Shaping a nanobody against a HalOD1 domain

The target is a HalOD1 output domain-containing protein from Haloarculaceae: MASESSRTPGGASGLDRADPGDVIEDVAQVEDGRTLYIAHHDVEEDGLTVTLSLALAAAADSSPTEFLPRFQEYVDPDALDRMFRPQPNGDLRKGGPFQLSIEEYDVEIFNTGRIEIRE

The starting binder is a nanobody: QVQLQESGGGLVQPGGSLRLSCAASGRIDYNLFMSWFRQAPGKEREFVAVALAGIGLKFYADSVQGRFTVSRDDAKNTVYLQMNSLKPEDTAVYYCAIGDDFFDEDEYDYWGQGTQVTVSS

The predicted pose of the binder on its target:
């Protein structure tokens, strides 16, 4: 009978640093010369602020732990997450997008979960 | 307890502008939503715009996007609604409200008495 083997190889051969840009789905140059970063938050889950912070950190070429305190100067993360908490009936929110400016970044957050960051 | 007082309503021609003010007695925490709602005669009250306390975050109903701007003067504890390119459809009583969850009108704990805006054709 063949045995199953589950073995984690020694990690030395494949060590890679986590990339803050893992949340960025696309990067484009828009016609005015600014860079557009695109990310998505799953509207059926909490954690918009985490996704947004990771995306902004990637756009700023900064670590998320360094960026979070700067983000909190503009908005309480818990308040922002409450705005995007899943609704019990699943309906999409009407209106939008949410618009905010954080440092040099203009951010739009759509009711589909799409996040657009322009530097 | 917070009390809200709206002002700045009036009669204006189509295409005109008005600036509404909502002064709050007491402190507005940056964790609180301040919203504008409106109610036309015979219609349900509808959301217009919201500003989260602090800087930068704003959200508008589709019907006013691009024409209305919400802003805030923290030193005066006052929130404004700049209404440009007004249309007869904007005729309504405008209310200011403060709450901690803008998705649910029932979650707004403080409401003003309203100010009338009339856009005559």
């Amino acid at each position: 009978m063949a045995s199953e083997s589950s073995r984690t190889p020694g990690g030395a051969s494949g060590l890679d640093r986590a990339d803050p840009g893992d949340v960025i789905e696309d990067v484009a140059q828009v016609e005015d010369g600014r860079t557009l970063y695109i990310a998505h938050h799953d509207v059926e889950e909490d954690g918009l602020t985490v996704t947004l912070s990771l995306a902004l950190a990637a756009a700023a070429d900064s670590s998320p732990t360094e960026f979070l305190p700067r983000f909190q100067e503009y908005v309480d993360p818990d308040a922002l997450d409450r705005m995007f908490r899943p609704q019990p009936n699943g309906d999409l929110r009407k209106g939008g997008p949410f618009q905010l400016s954080i440092e040099e970044y203009d951010v739009e957050i759509f009711n589909t979960g799409r996040i657009e960051i322009r530097e | 307890q917070v009390q809200l007082q709206e002002s700045g309503g009036g009669l204006v021609q189509p295409g005109g502008s008005l600036r509404l003010s909502c002064a709050a007695s007491g402190r507005i925490d940056y964790n609180l939503f301040m919203s504008w709602f409106r109610q036309a005669p015979g219609k349900e009250r509808e959301f217009v715009a919201v500003a989260l306390a602090g800087i930068g975050l704003k959200f508008y109903a589709d019907s006013v996007q691009g024409r209305f701007t919400v802003s805030r003067d923290d030193a005066k504890n006052t929130v404004y609604l700049q209404m440009n390119s007004l249309k007869p459809e904007d005729t309504a009583v405008y209310y200011c409200a403060i709450g901690d969850d803008f998705f649910d009108e029932d979650e707004y704990d403080y409401w003003g008495q309203g100010t009338q805006v009339t856009v005559s054709s």

The site combines a helical stretch of the target (Y74, A79, L80, R82, M83), a loop (R93 to P97) and a strand (F98 to S101). From here on, target residues are called such, and all others are the binder's, numbered sequentially and not by an antibody scheme.

At the start, CDR2 lies along the target's strand and loop, with backbone hydrogen bonds from K58 to target Q99 and from framework Y60 to target G96. F33 of CDR1 and F102 and F103 of CDR3 gather around target M83. All structures and outcomes here are model predictions, untested by experiment. Each trial mutates the baseline, meaning the best design so far.

In trial 1, I55G+F59Y likely makes the binder looser than the baseline. I55 rests on target Y74, and F59 covers target G95 to F98. Glycine removes a hydrophobic side chain and tyrosine adds a hydroxyl, but the variant cannot be placed reliably, so neither can be singled out.

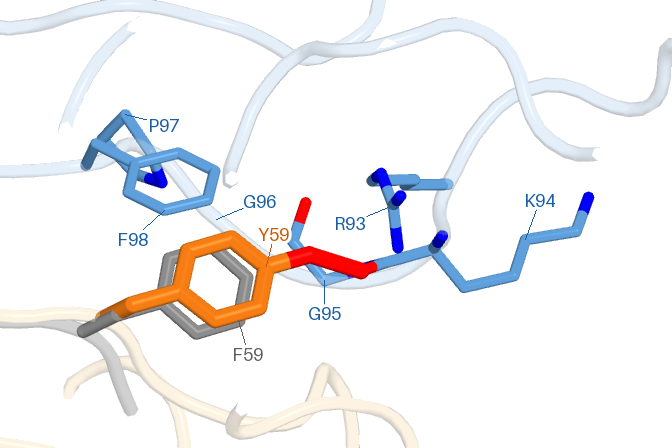
F59Y near target R93 to F98, with the old side chain in gray, the new in orange and target residues in blue. Dashes in these pictures mark polar contacts in a single prediction; the description keeps to bonds found in a majority of the models.

In trial 2, the Y30S+N31G+F59P variant is predicted to be a much worse binder. In CDR1, Y30 has no lasting contact and N31 only grazes target D76. No dependable complex emerges, and the likeliest cause is proline, which removes the ring covering the target loop and constrains the backbone.

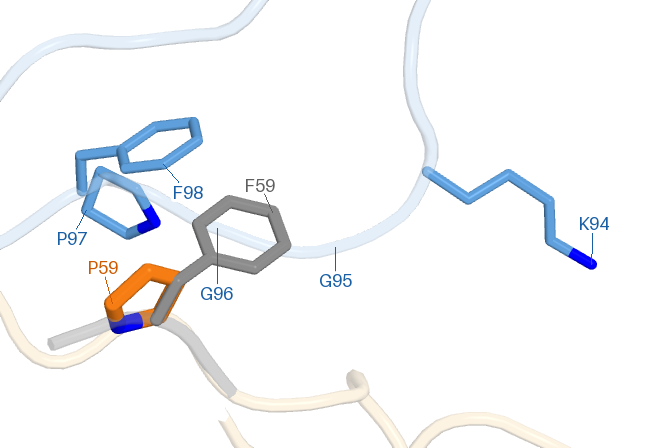
F59P overlaid on the baseline pose, near target K94 to F98.

In trial 3, K58R+F103V wins on predicted affinity. Arginine keeps the backbone bond to target Q99 and also lies against that residue. The smaller valine trades contacts with target R82, M83 and R93 for one with target Q87. Either could be responsible, and both enter the baseline.

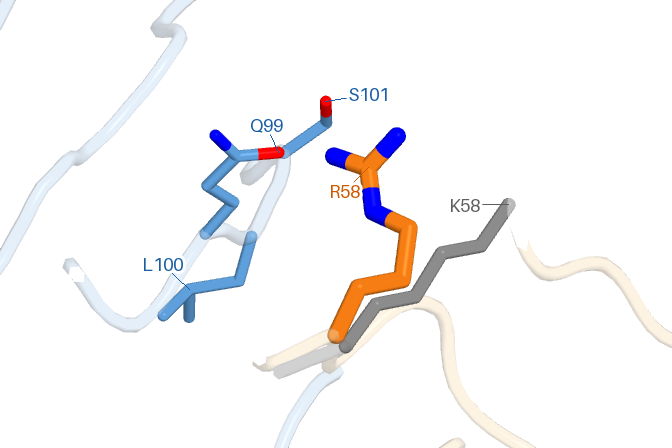
K58R beside target Q99, L100 and S101.

In trial 4, the modelled grip of F33Y+F102I+V103T loosens. Y33 still meets target M83, as does I102, but isoleucine loses the contact that phenylalanine makes with target F98. T103 only brushes target R93, and F59 slips off target P97. Position 102 may need a ring to span both hydrophobic partners.

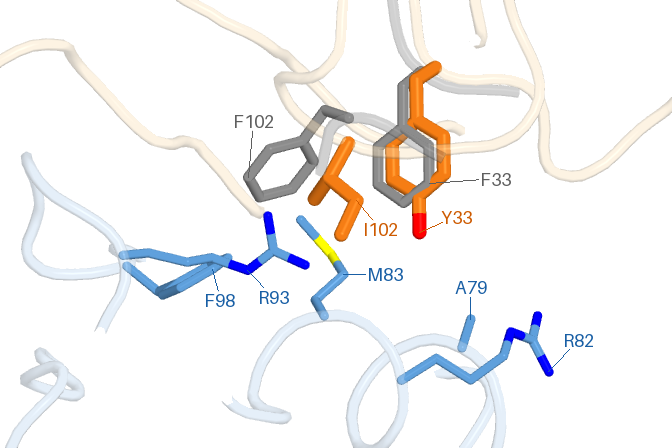
F102I and F33Y among target A79, R82, M83, R93 and F98.

In trial 5, G54L+G56N likely makes the binder tighter. G54 has no consistent contact, whereas leucine reaches target Y74. N56, like the glycine before it, only skims the target strand. The added hydrophobic contact is a plausible reason for the gain, and both mutations are kept.

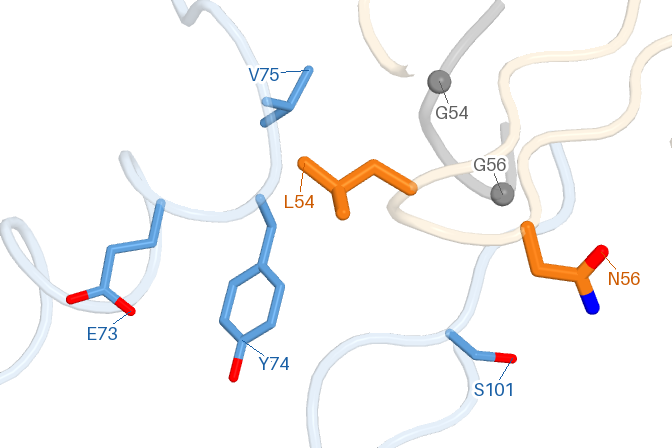
G56N and G54L near target E73, Y74, V75 and S101.

In trial 6, the L52R+I55G variant is predicted to be a better binder. L52 hardly reaches target V75, while arginine hydrogen bonds to the backbone of target Y74. G55 gives up packing against target Y74, V75 and L100 but retains a backbone bond to target S101. Around target M83, F33 and L57 withdraw and F59 moves in, while F102 gains target A79. Both mutations are kept. I55G also appears in the loss of trial 1, so its company seems to matter.

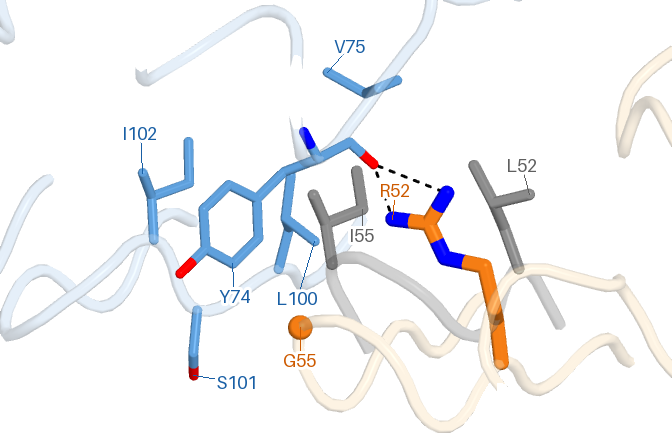
I55G and L52R near target Y74, V75, L100 and S101.

In trial 7, L57V+F59S loses on predicted affinity. Valine still touches target F98 and L100, but serine keeps only target F98 from a set that includes M83, G95 and G96. Framework D62 gains a hydrogen bond to the backbone of target G96, which apparently does not make up for the missing ring.

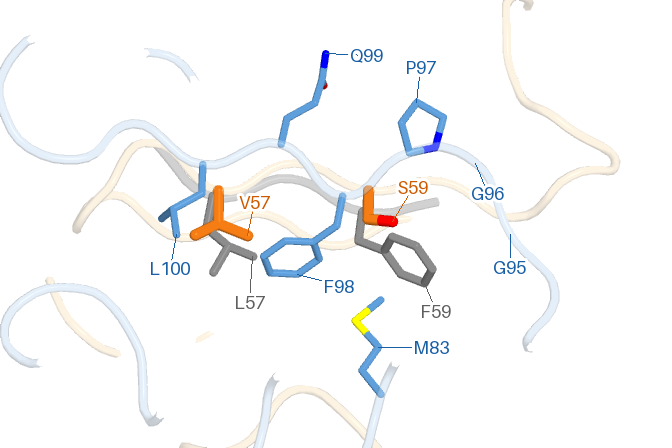
F59S and L57V near target M83 and G95 to L100.

In trial 8, the modelled grip of F59Y+F102W+E107D tightens, and all three are adopted. Y59 keeps the partners of F59. W102 sits on target L80, M83 and F98, losing target V75 and A79, and position 107 makes no regular contact before or after. D101 comes close to the like-charged target D76. These contacts do not explain the gain, but both mutations of trial 1 now sit in an improved design.

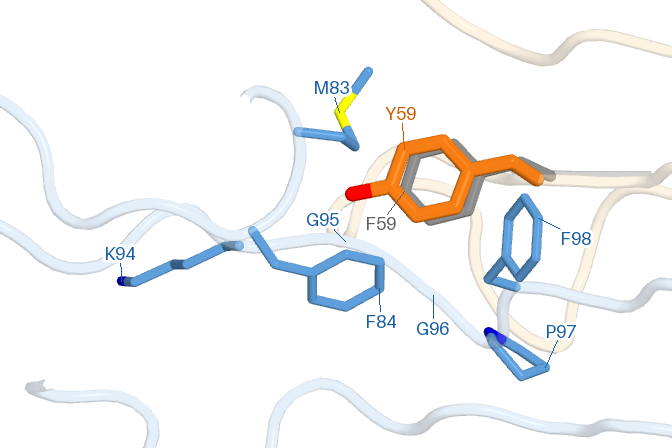
F59Y near target M83, F84 and K94 to F98.

In trial 9, G55Y+R58K+Y59T likely makes the binder much looser, and its placement becomes uncertain. The mutations add bulk beside target S101, undo the arginine lying on target Q99 and remove the ring over the target loop. The last echoes trials 2 and 7, though all three may contribute.

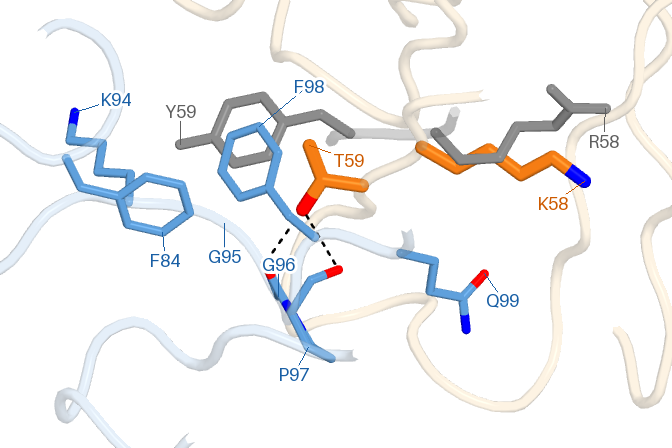
Y59T and R58K near target F84 and K94 to Q99.

In trial 10, the N56L+L57P+D104Q variant is predicted to be a far worse binder, with no trustworthy pose. N56 and D104 touch the target only lightly, whereas L57 lies on target F98 and L100. Proline lacks a backbone NH and suits paired strands poorly, so it plausibly upsets the neighbouring backbone bonds.

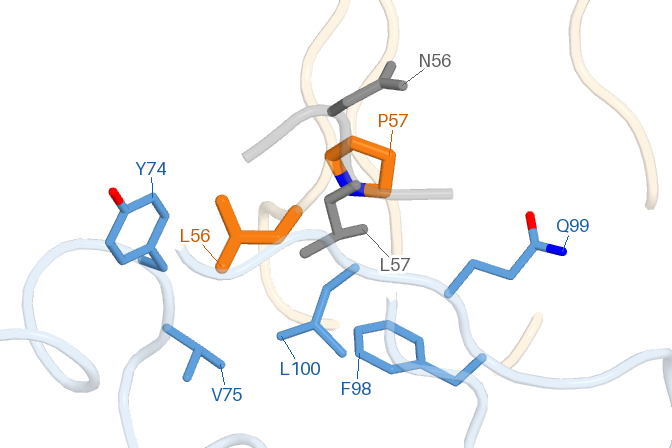
L57P and N56L near target Y74, V75 and F98 to L100.

In trial 11, R52Y+G55T+D101L loses heavily on predicted affinity. The arginine bonded to target Y74 goes, a branched side chain arrives beside target S101, and leucine cannot form the salt bridge that D101 makes with target R82. Without a reliable structure, these costs cannot be separated.

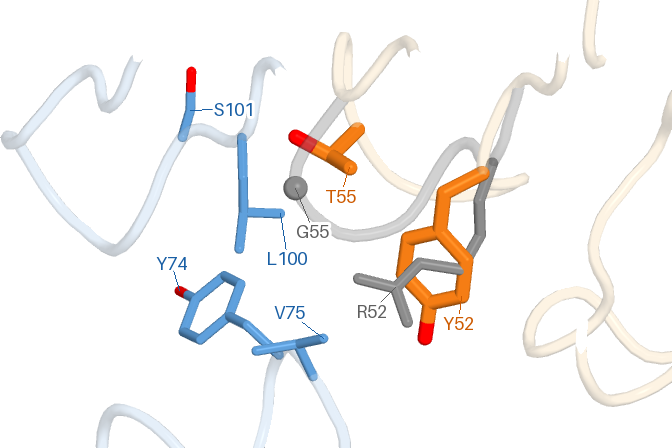
R52Y and G55T overlaid on the baseline pose, near target Y74, V75, L100 and S101.

In trial 12, the modelled grip of R52K+L57N+D101E loosens sharply, and the pose is again unresolved. Positions 52 and 101 keep their charges but change their reach. Asparagine puts a polar amide where leucine meets target F98 and L100, probably a poor match for that oily surface.

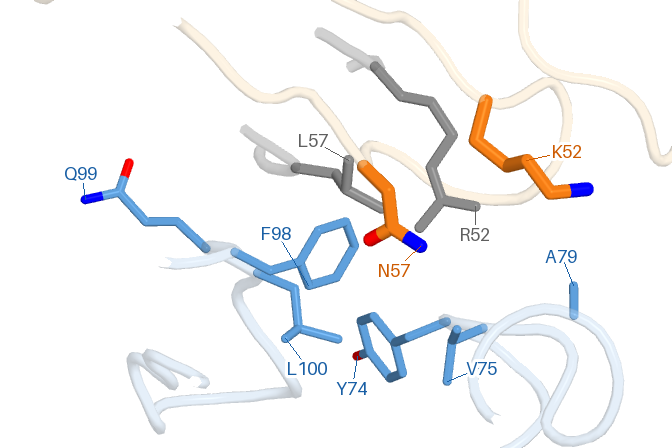
L57N and R52K near target Y74, V75, A79 and F98 to L100.

In trial 13, G55F+W102F+V103F likely makes the binder much looser. F55 keeps the backbone bond and nestles against target F71, Y74, V75, L100 and I102. However, R52 loses its bond to target Y74, Y59 leaves target M83, and F102 misses target L80. F103 reaches target R93 in place of target A79. The added bulk may displace more useful interactions, so extra packing is no guarantee of a gain.

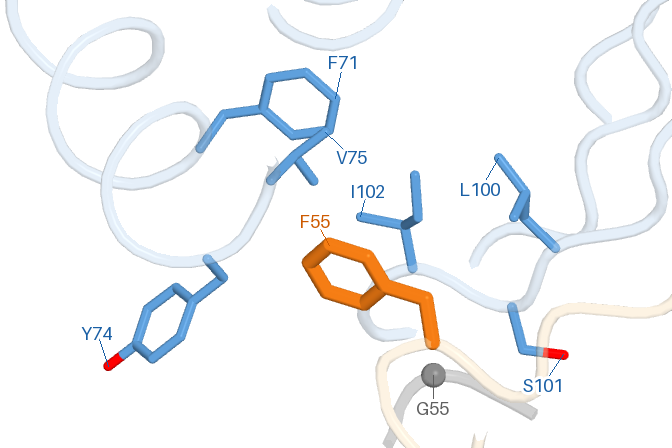
G55F among target F71, Y74, V75 and L100 to I102.

In trial 14, the N56K+D101I variant is predicted to be a far worse binder and has no credible pose. N56 merely grazes target Q99. Isoleucine removes the repulsion between D101 and target D76, but also the salt bridge to target R82. The acid may be worth more than it costs, although the new lysine could also be at fault.

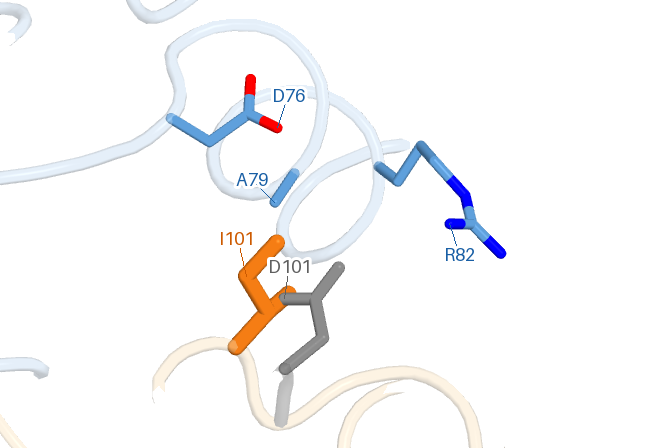
D101I near target D76, A79 and R82.

In trial 15, D29S+L57I+D101E wins on predicted affinity and becomes the baseline. Position 29 stays out of contact, and I57 keeps target F98 and L100. E101 remains near target D76 and no longer pairs with target R82, which D104 takes over. W102 extends onto target V75 and A79. This CDR3 rearrangement may explain the gain, and it suggests that the salt bridge need not come from position 101.

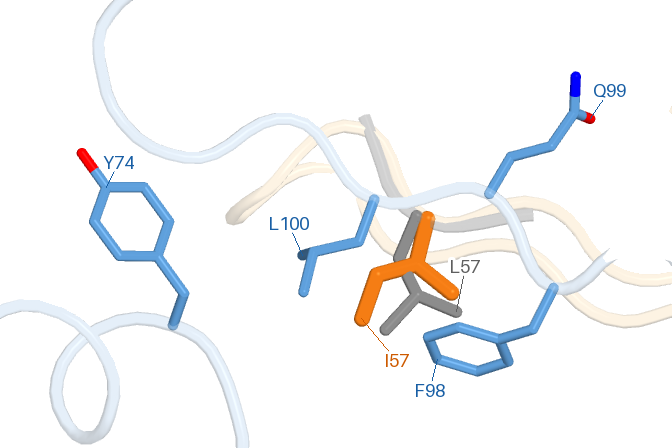
L57I near target Y74 and F98 to L100.

In trial 16, the modelled grip of R58A+D104E loosens greatly, leaving the pose in doubt. Alanine could still make the backbone bond to target Q99 but has little side chain to lay against it. D104 bridges target R82 and R93, and the longer glutamate may misplace that charge.

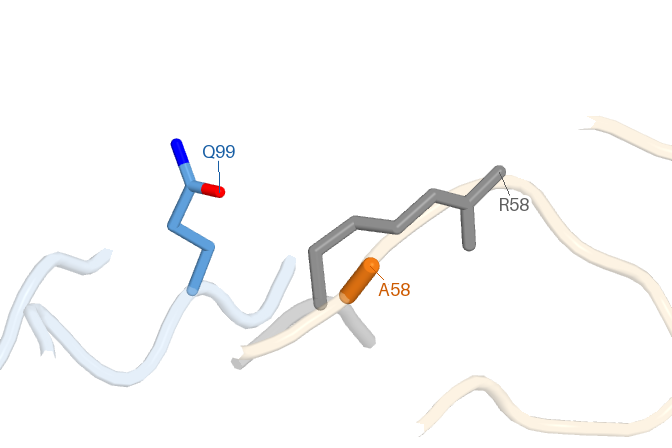
R58A overlaid on the baseline pose, beside target Q99.

In trial 17, G55R+R58P likely makes the binder much looser, with no convincing placement. Both positions bond to the target strand through their backbones, at S101 and Q99 respectively. Proline cannot donate such a bond, and arginine may crowd the space that glycine leaves open.

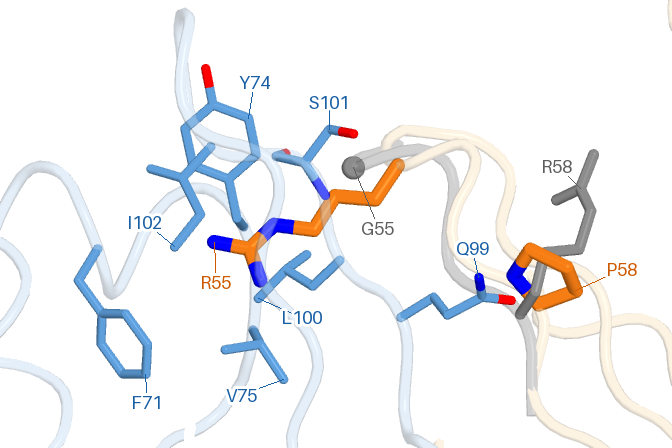
G55R and R58P overlaid on the baseline pose, near target Y74, V75 and Q99 to I102.

In trial 18, the R52W+E101M+V103Q variant is predicted to be a much worse binder and cannot be placed with confidence. It gives up the arginine bonded to target Y74, the acid near target D76, and the valine against target A79, R82 and M83. As in trials 11 and 14, losing the acid at 101 accompanies a large loss, though never in isolation.

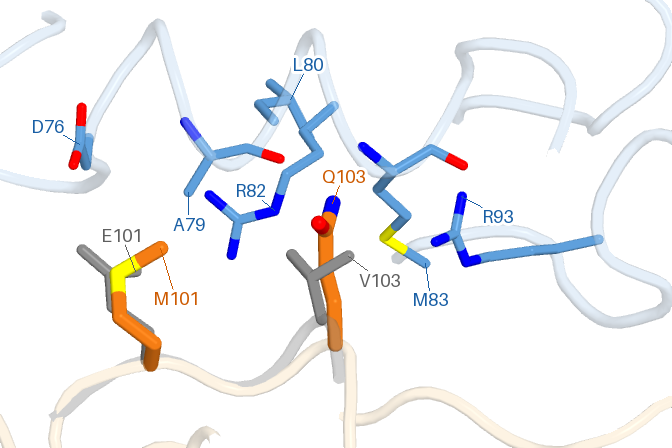
V103Q and E101M overlaid on the baseline pose, near target D76, A79, R82 and M83.

In trial 19, I57L+V103L loses on predicted affinity. L57 keeps target F98 and L100, but L103 holds only target M83, losing target A79 and R82. W102 leaves target L80, and D104 loses both salt bridges. The longer side chain at 103 probably nudges CDR3 out of position.

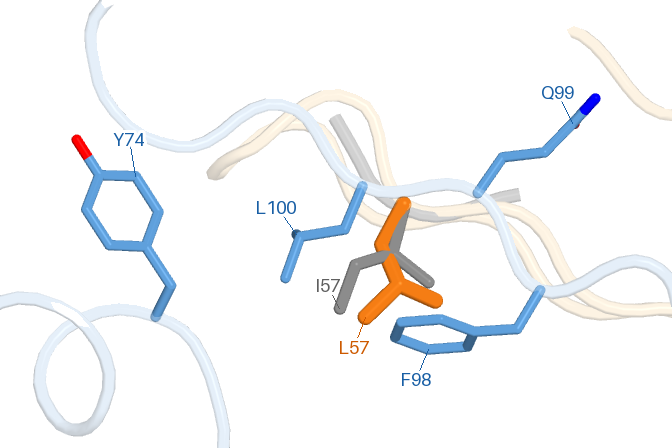
I57L near target Y74 and F98 to L100.

The best design is therefore that of trial 15, with a confidently modelled interface and predicted binding far better than at the start: QVQLQESGGGLVQPGGSLRLSCAASGRISYNLFMSWFRQAPGKEREFVAVARALGNIRYYADSVQGRFTVSRDDAKNTVYLQMNSLKPEDTAVYYCAIGDEWVDEDDYDYWGQGTQVTVSS

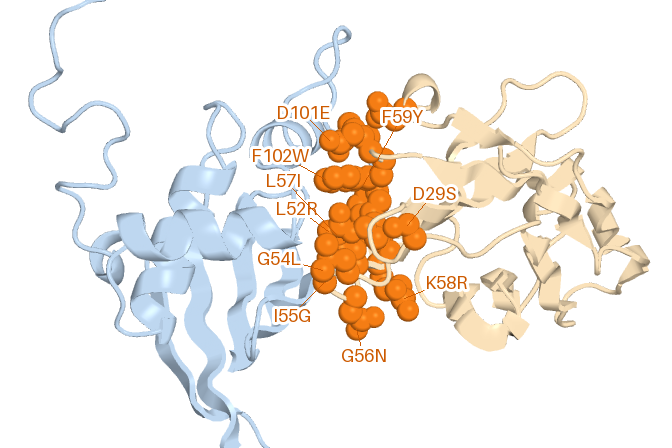
The final complex, with the target in pale blue, the binder in pale orange and side chains that differ from the start as orange spheres.

The predictions favor a binder whose backbone pairs with the target's strand and loop, through positions 55, 58 and 60 to target S101, Q99 and G96. Along this stretch they favor glycine at 55 together with arginine at 52, which bonds to target Y74. They also favor isoleucine or leucine at 57 against target F98 and L100, arginine at 58, and an aromatic ring at 59 over the target loop and M83.

In CDR3, they favor tryptophan at 102 on the hydrophobic patch from target V75 to F98, and a compact valine at 103. Acids complete the interface: D104 pairs with target R82 and R93, D107 also reaches target R82, and 101 stays acidic despite lying near target D76.

The predictions disfavor proline at 57 to 59, small residues at 59, a polar residue at 57, a hydrophobic one at 101, and added bulk at 55 or 103 once R52 is present. Since every trial combines mutations, each of these preferences remains an inference.